User: A helix offers a binder little in the way of pockets, so side chains must fit its shallow ridges and shut out water without stranding polar groups. How does that play out on a helical part of this Nocardia transposase?

Target: MMPHRSYRKVSPEVRKAAVEQVVALTGTLRSETEACKVVAEQIGVHANSVRNWVRAAEGPSLERMDVIALRRKVALLQQQLAAAAEMNRTLADTLNEARRRT

Starting minibinder: MSEAERVLLKGVNFLKSIKESGNISFKAIQKAAIENNKLYIKILEEYIEASPKDSKLYKDNKRKLKKAKKTLKKVKAA

Modelled complex:
């Protein structure tokens, strides 16, 4: 018995199948979190264990459609965030200058 | 065109009119600053939602969000 674990011991084959099922379910269940919970209940482990396995598997493969969409959204948000921050700085300087001209 | 793009374009055009005119009121500048600060907060909230909750990125953006909300209060009170 391994005293450092609260989880049932799971074979590499079961882990791989669980990850594959999470990926398949994500499109039908609307979120990865829901898919992880469903699969975890099916195999008798905690949802966080399934989530960790999915994250480990995704590290070497970032070609999945949901990952690609998320990366595009993050890149867009980064661009918009930088533009808004620059605009905030410019407007704050302008406001301070306007106050001093009294 | 998205809402964010529309607001940023309004900001660019407003800055152009300040440069050309020089007669833009404090209240007009304040209104533009409020509007853009609200956009910045909205974008931060979306970015936080897209970030893993245990990441450095999530923590950094939560800190920026707190700061941005304080800045908005200051700009409104100016």
């Amino acid at each position: 018995m391994m005293p450092h674990r609260s989880y049932r011991k799971v074979s590499p084959e079961v882990r791989k199948a669980a990850v594959e099922q999470v990926v398949a379910l994500t499109g039908t269940l609307r979120s990865e979190t829901e898919a992880c919970k469903v699969v975890a209940e099916q195999i008798g482990v905690h949802a966080n264990s399934v989530r960790n396995w999915v994250r480990a598997a995704e590290g070497p493969s970032l070609e999945r459609m949901d990952v690609i969409a998320l990366r595009r959204k993050v890149a867009l948000l980064q661009q918009q965030l930088a533009a808004a921050a620059e605009m905030n700085r410019t407007l704050a300087d302008t406001l301070n200058e306007a106050r001093r001209r009294t | 065109m998205s809402e964010a793009e529309r607001v940023l374009l309004k900001g660019v055009n407003f800055l152009k009119s300040i440069k050309e005119s020089g007669n833009i009121s404090f209240k007009a500048i304040q209104k533009a600053a409020i509007e853009n600060n609200k956009l910045y907060i909205k974008i931060l909230e979306e970015y936080i939602e897209a970030s893993p909750k245990d990441s450095k990125l999530y923590k950094d953006n939560k800190r920026k969000l707190k700061k941005a909300k304080k800045t908005l209060k200051k700009v409104k009170a100016a």

Reply: Comparing variants shows which side chains suit it. All structures and binding outcomes here are computed predictions, and none comes from an assay. Each step edits the incumbent, the best design so far, and is judged against it. The first incumbent is the starting minibinder, which has no reliably predicted position on the target.

User: What does L8->F/P52->K do to the binder?

Reply: Predicted binding is reduced. The edits put an aromatic ring in helix 1 and swap a rigid loop proline for a flexible lysine. Neither design docks convincingly, so contacts cannot explain the loss.

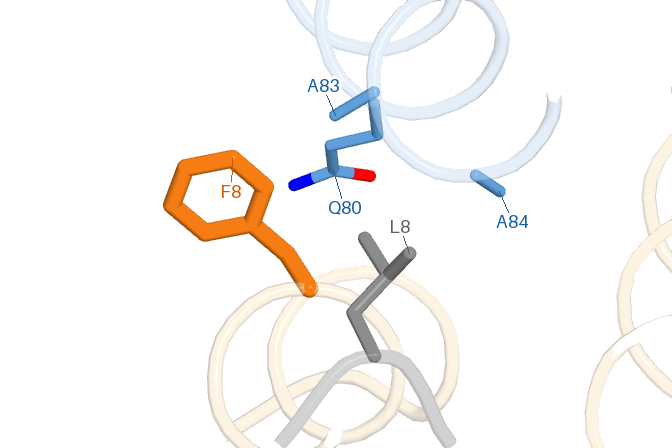
L8->F is shown near target Q80, A83 and A84, with the old side chain gray, the new one orange and target residues blue. In every panel, a dashed line is a polar contact in that particular model; some don't hold up in repeat predictions, and the text doesn't count them.

User: And L15->Y/E46->F?

Reply: The pair is predicted to be damaging. Helices 1 and 2 each gain an aromatic side chain and a negative charge disappears, but the binder's placement stays uncertain.

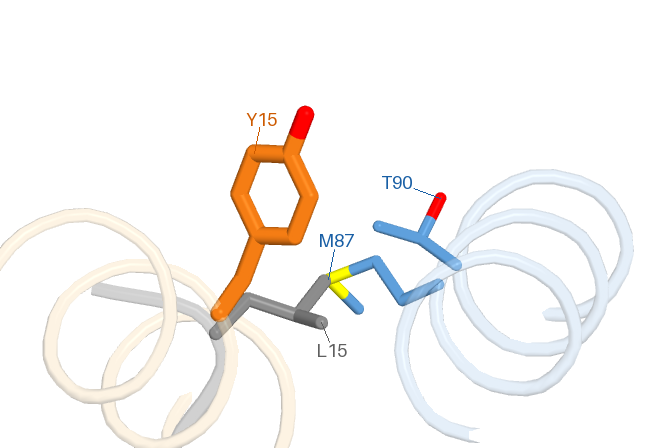
L15->Y appears with target M87 and T90, the old binder overlaid on the new pose.

User: What about G11->N/I29->M?

Reply: Predicted binding is weaker. Helix 1 gains an amide, while position 29 in helix 2 stays hydrophobic but grows longer. No dependable pose shows which edit matters.

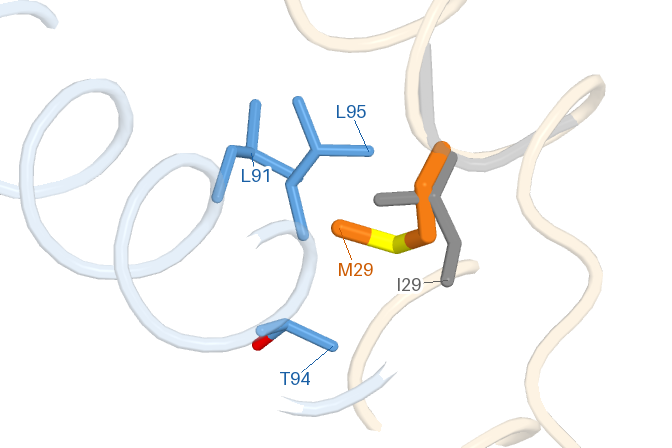
I29->M appears in an overlay with target L91, T94 and L95.

User: How does L8->S/E46->K fare?

Reply: It reduces predicted binding. Serine removes nonpolar surface from helix 1 and lysine reverses a charge on helix 2, with no trustworthy contacts before or after.

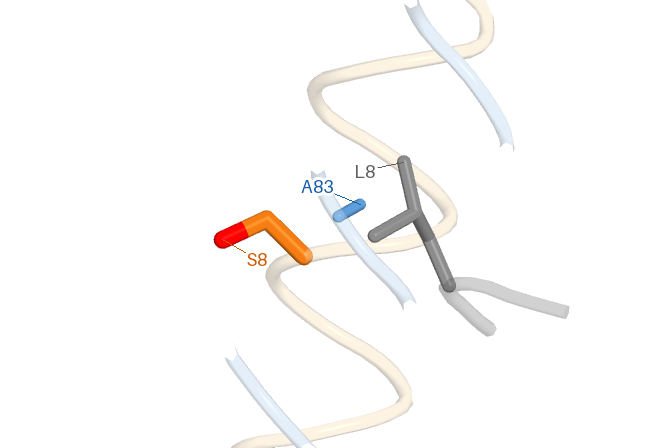
An overlay shows L8->S beside target A83.

User: What happens with F26->K/Y40->N?

Reply: This step is predicted to be damaging. Helix 2 trades two aromatic rings for polar groups, perhaps losing surface it could bury, though no settled pose supports that inference.

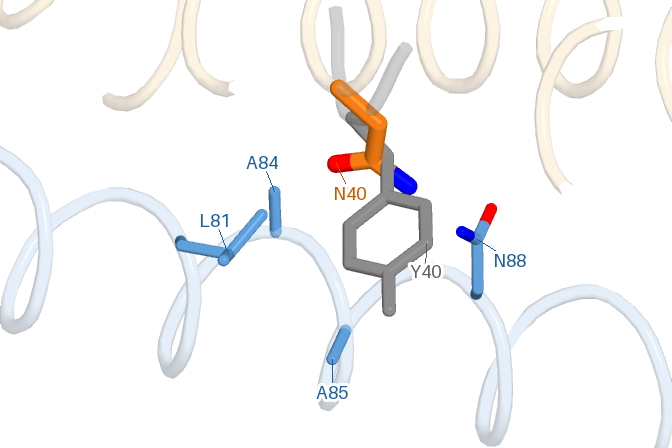
Y40->N is drawn with target L81, A84, A85 and N88.

User: And N36->T/E46->K?

Reply: Predicted binding is reduced. The charge reversal on helix 2 now comes with a shorter, branched residue at 36. The interface remains unresolved, as does the cause.

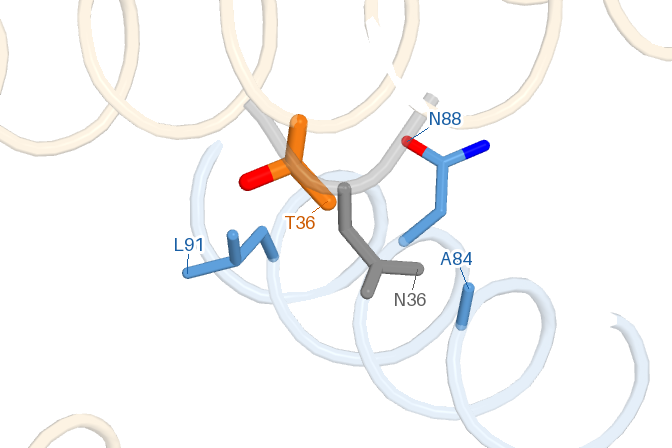
N36->T is overlaid near target A84, N88 and L91.

User: What does F14->M/F26->I give?

Reply: Predicted binding is essentially unchanged, and the incumbent stays. Aliphatic side chains replace rings in helices 1 and 2, keeping both positions hydrophobic without establishing a clear pose.

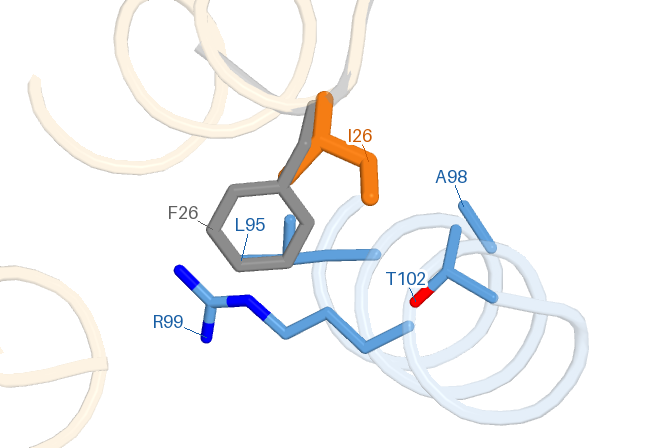
F26->I is shown with target L95, A98, R99 and T102.

User: How about N37->K/Y40->E?

Reply: Predicted binding is weaker. Two neutral residues a turn apart in helix 2 become charged. Charges are costly to bury, but the docking is too uncertain to establish that explanation.

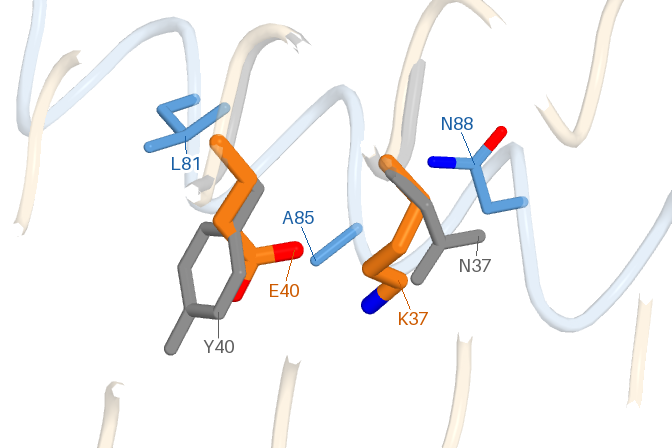
An overlay shows N37->K/Y40->E with target L81, A85 and N88.

User: And A33->L/N36->I?

Reply: These edits are predicted to be damaging. Helix 2 becomes more hydrophobic, yet the binder still finds no definite place on the target.

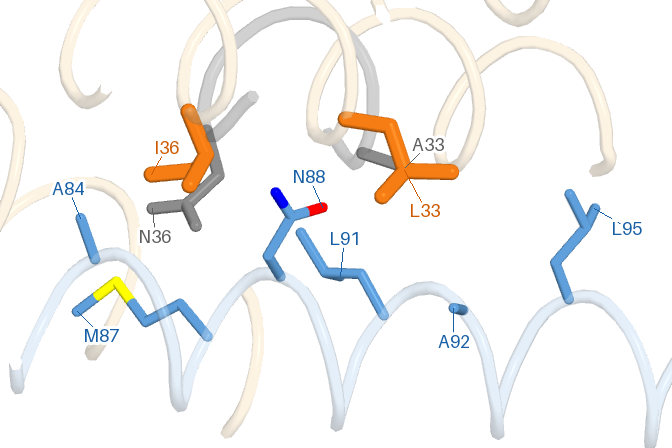
A33->L/N36->I appears with target A84, M87, N88, L91, A92 and L95.

User: What follows from N36->Q/Y40->K?

Reply: Predicted binding is reduced. In helix 2, one amide lengthens by a carbon and a ring gives way to a positive charge. There are no reliable contacts to interpret.

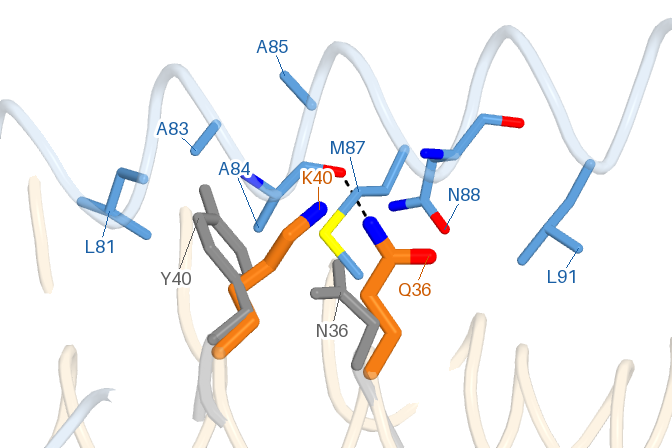
N36->Q/Y40->K is overlaid near target residues including L81, A84, M87 and N88.

User: What about L8->D/V75->L?

Reply: Predicted binding is weaker, so the start remains the incumbent. Helix 1 gains an acid and helix 3 a larger hydrophobic residue. Without a credible pose, the reason is unclear.

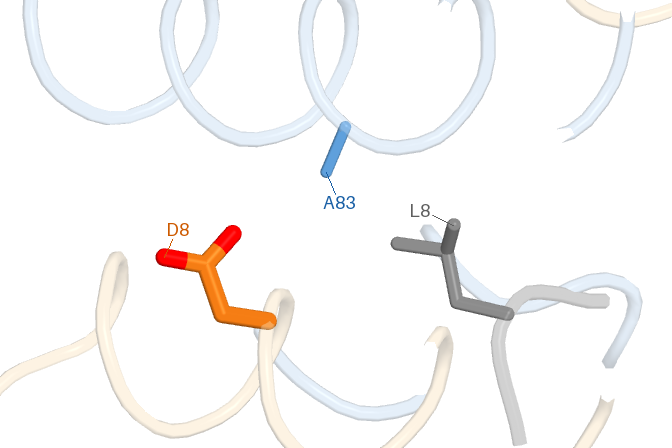
L8->D appears in an overlay with target A83.

User: How does F26->H/I29->T fare?

Reply: Predicted binding is far stronger, and this variant becomes the incumbent. Where there was no clear interface, binder H26 now rests against target L95, and binder T29 meets target T94 and L95. Threonine is smaller than isoleucine and offers both a methyl and a hydroxyl, which may suit this partly polar patch. Both helix 2 edits arrive together, however, so this step cannot divide the credit.

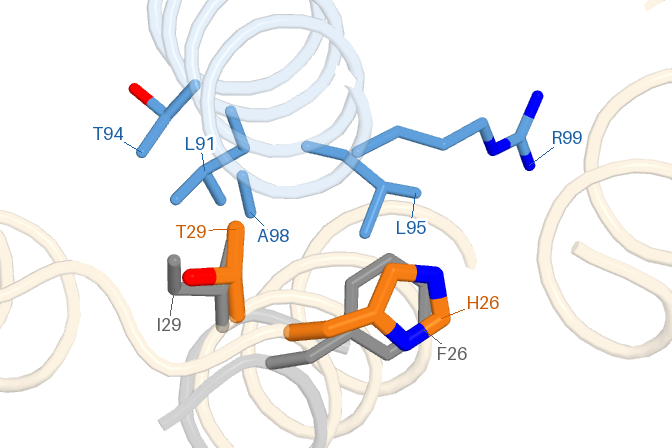
F26->H/I29->T is drawn with target L91, T94, L95, A98 and R99.

User: What does L8->I/L15->G do?

Reply: It is predicted to be severely damaging. In the incumbent's helix 1, L8 covers target A83 and A84, while L15 lies against target M87, T90 and L91. The variant loses its well-defined pose. Glycine removes a packing side chain and tends to destabilize helices, a plausible cause, although isoleucine's different branching may contribute.

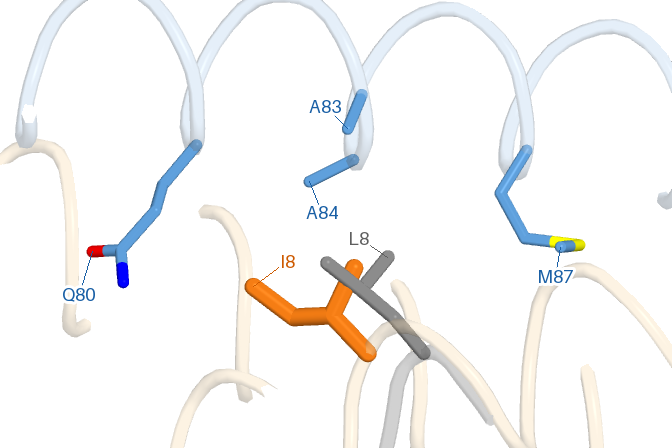
L8->I is laid onto the earlier pose beside target Q80, A83, A84 and M87.

User: And H26->F/Y47->L?

Reply: Predicted binding is improved, and both edits join T29 in the new incumbent. Binder H26 touches only target L95, whereas the restored phenylalanine also reaches A98 and R99. At the other end of helix 2, L47 keeps tyrosine's contacts with target V74, L77, Q78 and L81 but gives up its hydrogen bond to Q78. Broader packing at 26 or a better aliphatic fit at 47 could explain the gain. Either way, the pose needs neither the histidine nor that hydrogen bond.

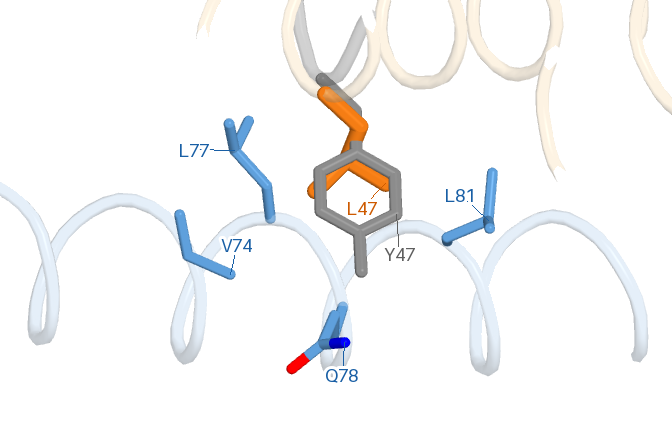
Y47->L is shown with target V74, L77, Q78 and L81.

User: What happens with I24->V/L44->V?

Reply: The pair is predicted to be tolerated, without displacing the incumbent. In the binder's loop, I24 contacts target E97, A98 and R101, while valine reaches only A98. The backbone hydrogen bond from binder G22 to target R101 also goes. In helix 2, either residue at 44 touches target L81. The lost loop contacts therefore seem to matter little here.

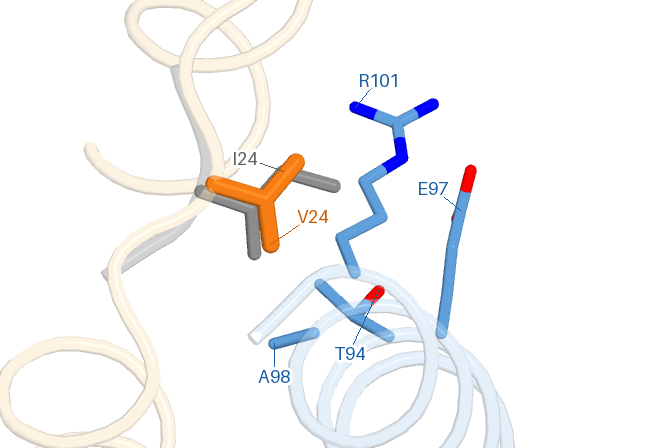
I24->V appears with target T94, E97, A98 and R101.

User: How about G22->N/I24->F?

Reply: Predicted binding is about the same, so neither edit is kept. Binder N22 retains the backbone hydrogen bond to target R101 and adds one from its side chain. Binder F24 keeps isoleucine's partners and reaches target T94, as binder L15 now does too. Added contacts need not pay, perhaps because water competes for polar groups around this loop.

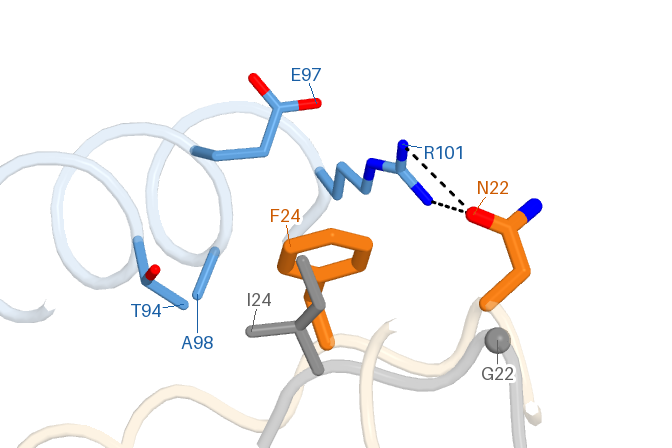
G22->N/I24->F is drawn with target T94, E97, A98 and R101.

User: And L15->F/I24->T?

Reply: Predicted binding is weaker. Binder F15 keeps leucine's contacts with target M87, T90 and L91 and adds T94. Binder T24, however, loses steady contact with the target, and the bond from binder G22 to target R101 disappears. That bond is also absent from the tolerated valine variant, so the likelier causes are a polar residue at 24, an awkward ring at 15, or both.

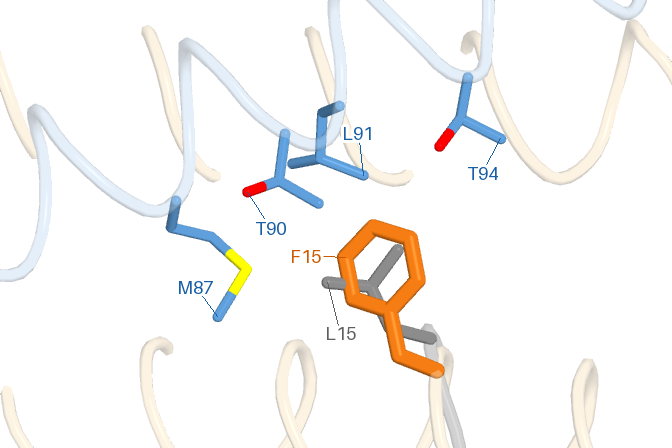
L15->F is shown beside target M87, T90, L91 and T94.

User: What does L15->Y/L47->M give?

Reply: Predicted binding is greatly reduced. Binder Y15 holds target L91 but loses M87 and T90, while binder M47 keeps target L77, Q78 and L81 but loses V74. Elsewhere, binder I24 parts from target R101, and binder N37 loses its backbone hydrogen bond to target N88. Such scattered losses suggest that the whole binder shifts, though neither edit can be blamed alone.

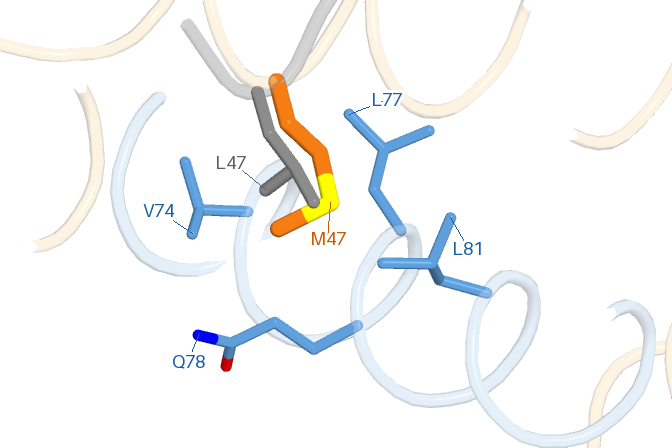
L47->M appears with target V74, L77, Q78 and L81.

User: What about T29->S/E46->A?

Reply: This step is predicted to be tolerated, with no real gain, and the incumbent stands. In helix 2, S29 keeps target L95 but loses T94, and A46 touches target L77 as glutamate does. Neither the threonine methyl nor the negative charge appears essential.

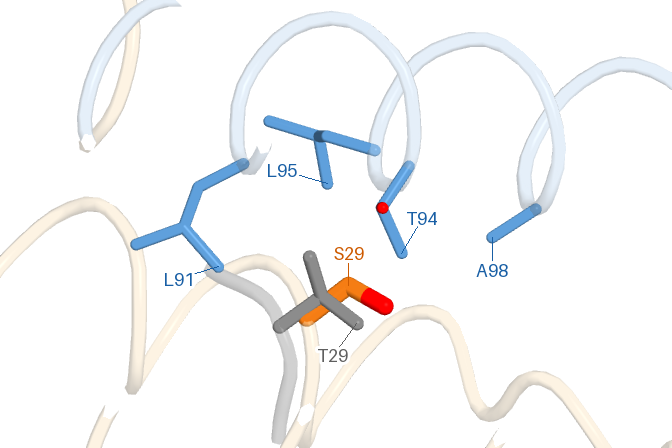
T29->S is drawn with target L91, T94, L95 and A98.

User: Which design comes out best overall?

Reply: It is the incumbent from the H26->F/Y47->L step: MSEAERVLLKGVNFLKSIKESGNISFKATQKAAIENNKLYIKILEELIEASPKDSKLYKDNKRKLKKAKKTLKKVKAA

Its modelled interface is confident, and its predicted binding is far stronger than the start's. Because position 26 returns to phenylalanine, the net edits are just I29->T/Y47->L. T29 is the only departure from the start shared by both improved designs, which suggests it matters, although it is never tested alone.

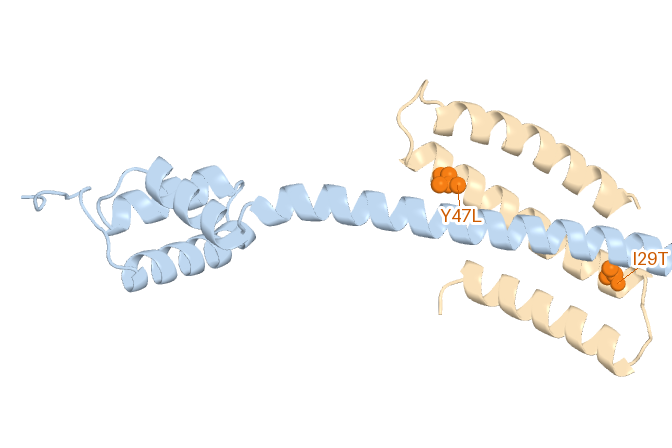
The whole complex shows the target in pale blue and the binder in pale orange, with the I29->T/Y47->L side chains as orange spheres.

User: So what does this target want from a binder?

Reply: The predictions favor a long, mostly hydrophobic face along the target helix. At one end, binder I43, L44 and L47 gather around target L81, with L47 reaching V74. In the middle, binder L8 and Y40 cover the target's alanines from A83 to A85, while binder F14, L15 and A32 meet target L91. Binder N36 and N37 supply hydrogen bonds to target N88, and N36 also bonds to the backbone of target A84.

Near target L95, the predictions favor phenylalanine at binder position 26 beside a small hydroxyl-bearing residue at 29, either threonine or serine. Binder position 24 accepts hydrophobic side chains of several sizes, and positions 22, 44 and 46 allow some variation.

The changes to avoid in the binder appear to be a bulky hydrophobic residue at 29, glycine or an aromatic ring at 15, a polar non-aromatic residue at 40, and replacement of L8, N36 or N37. These cautions come from paired edits, many without a reliable pose, so they are inferences about what the predictions favor.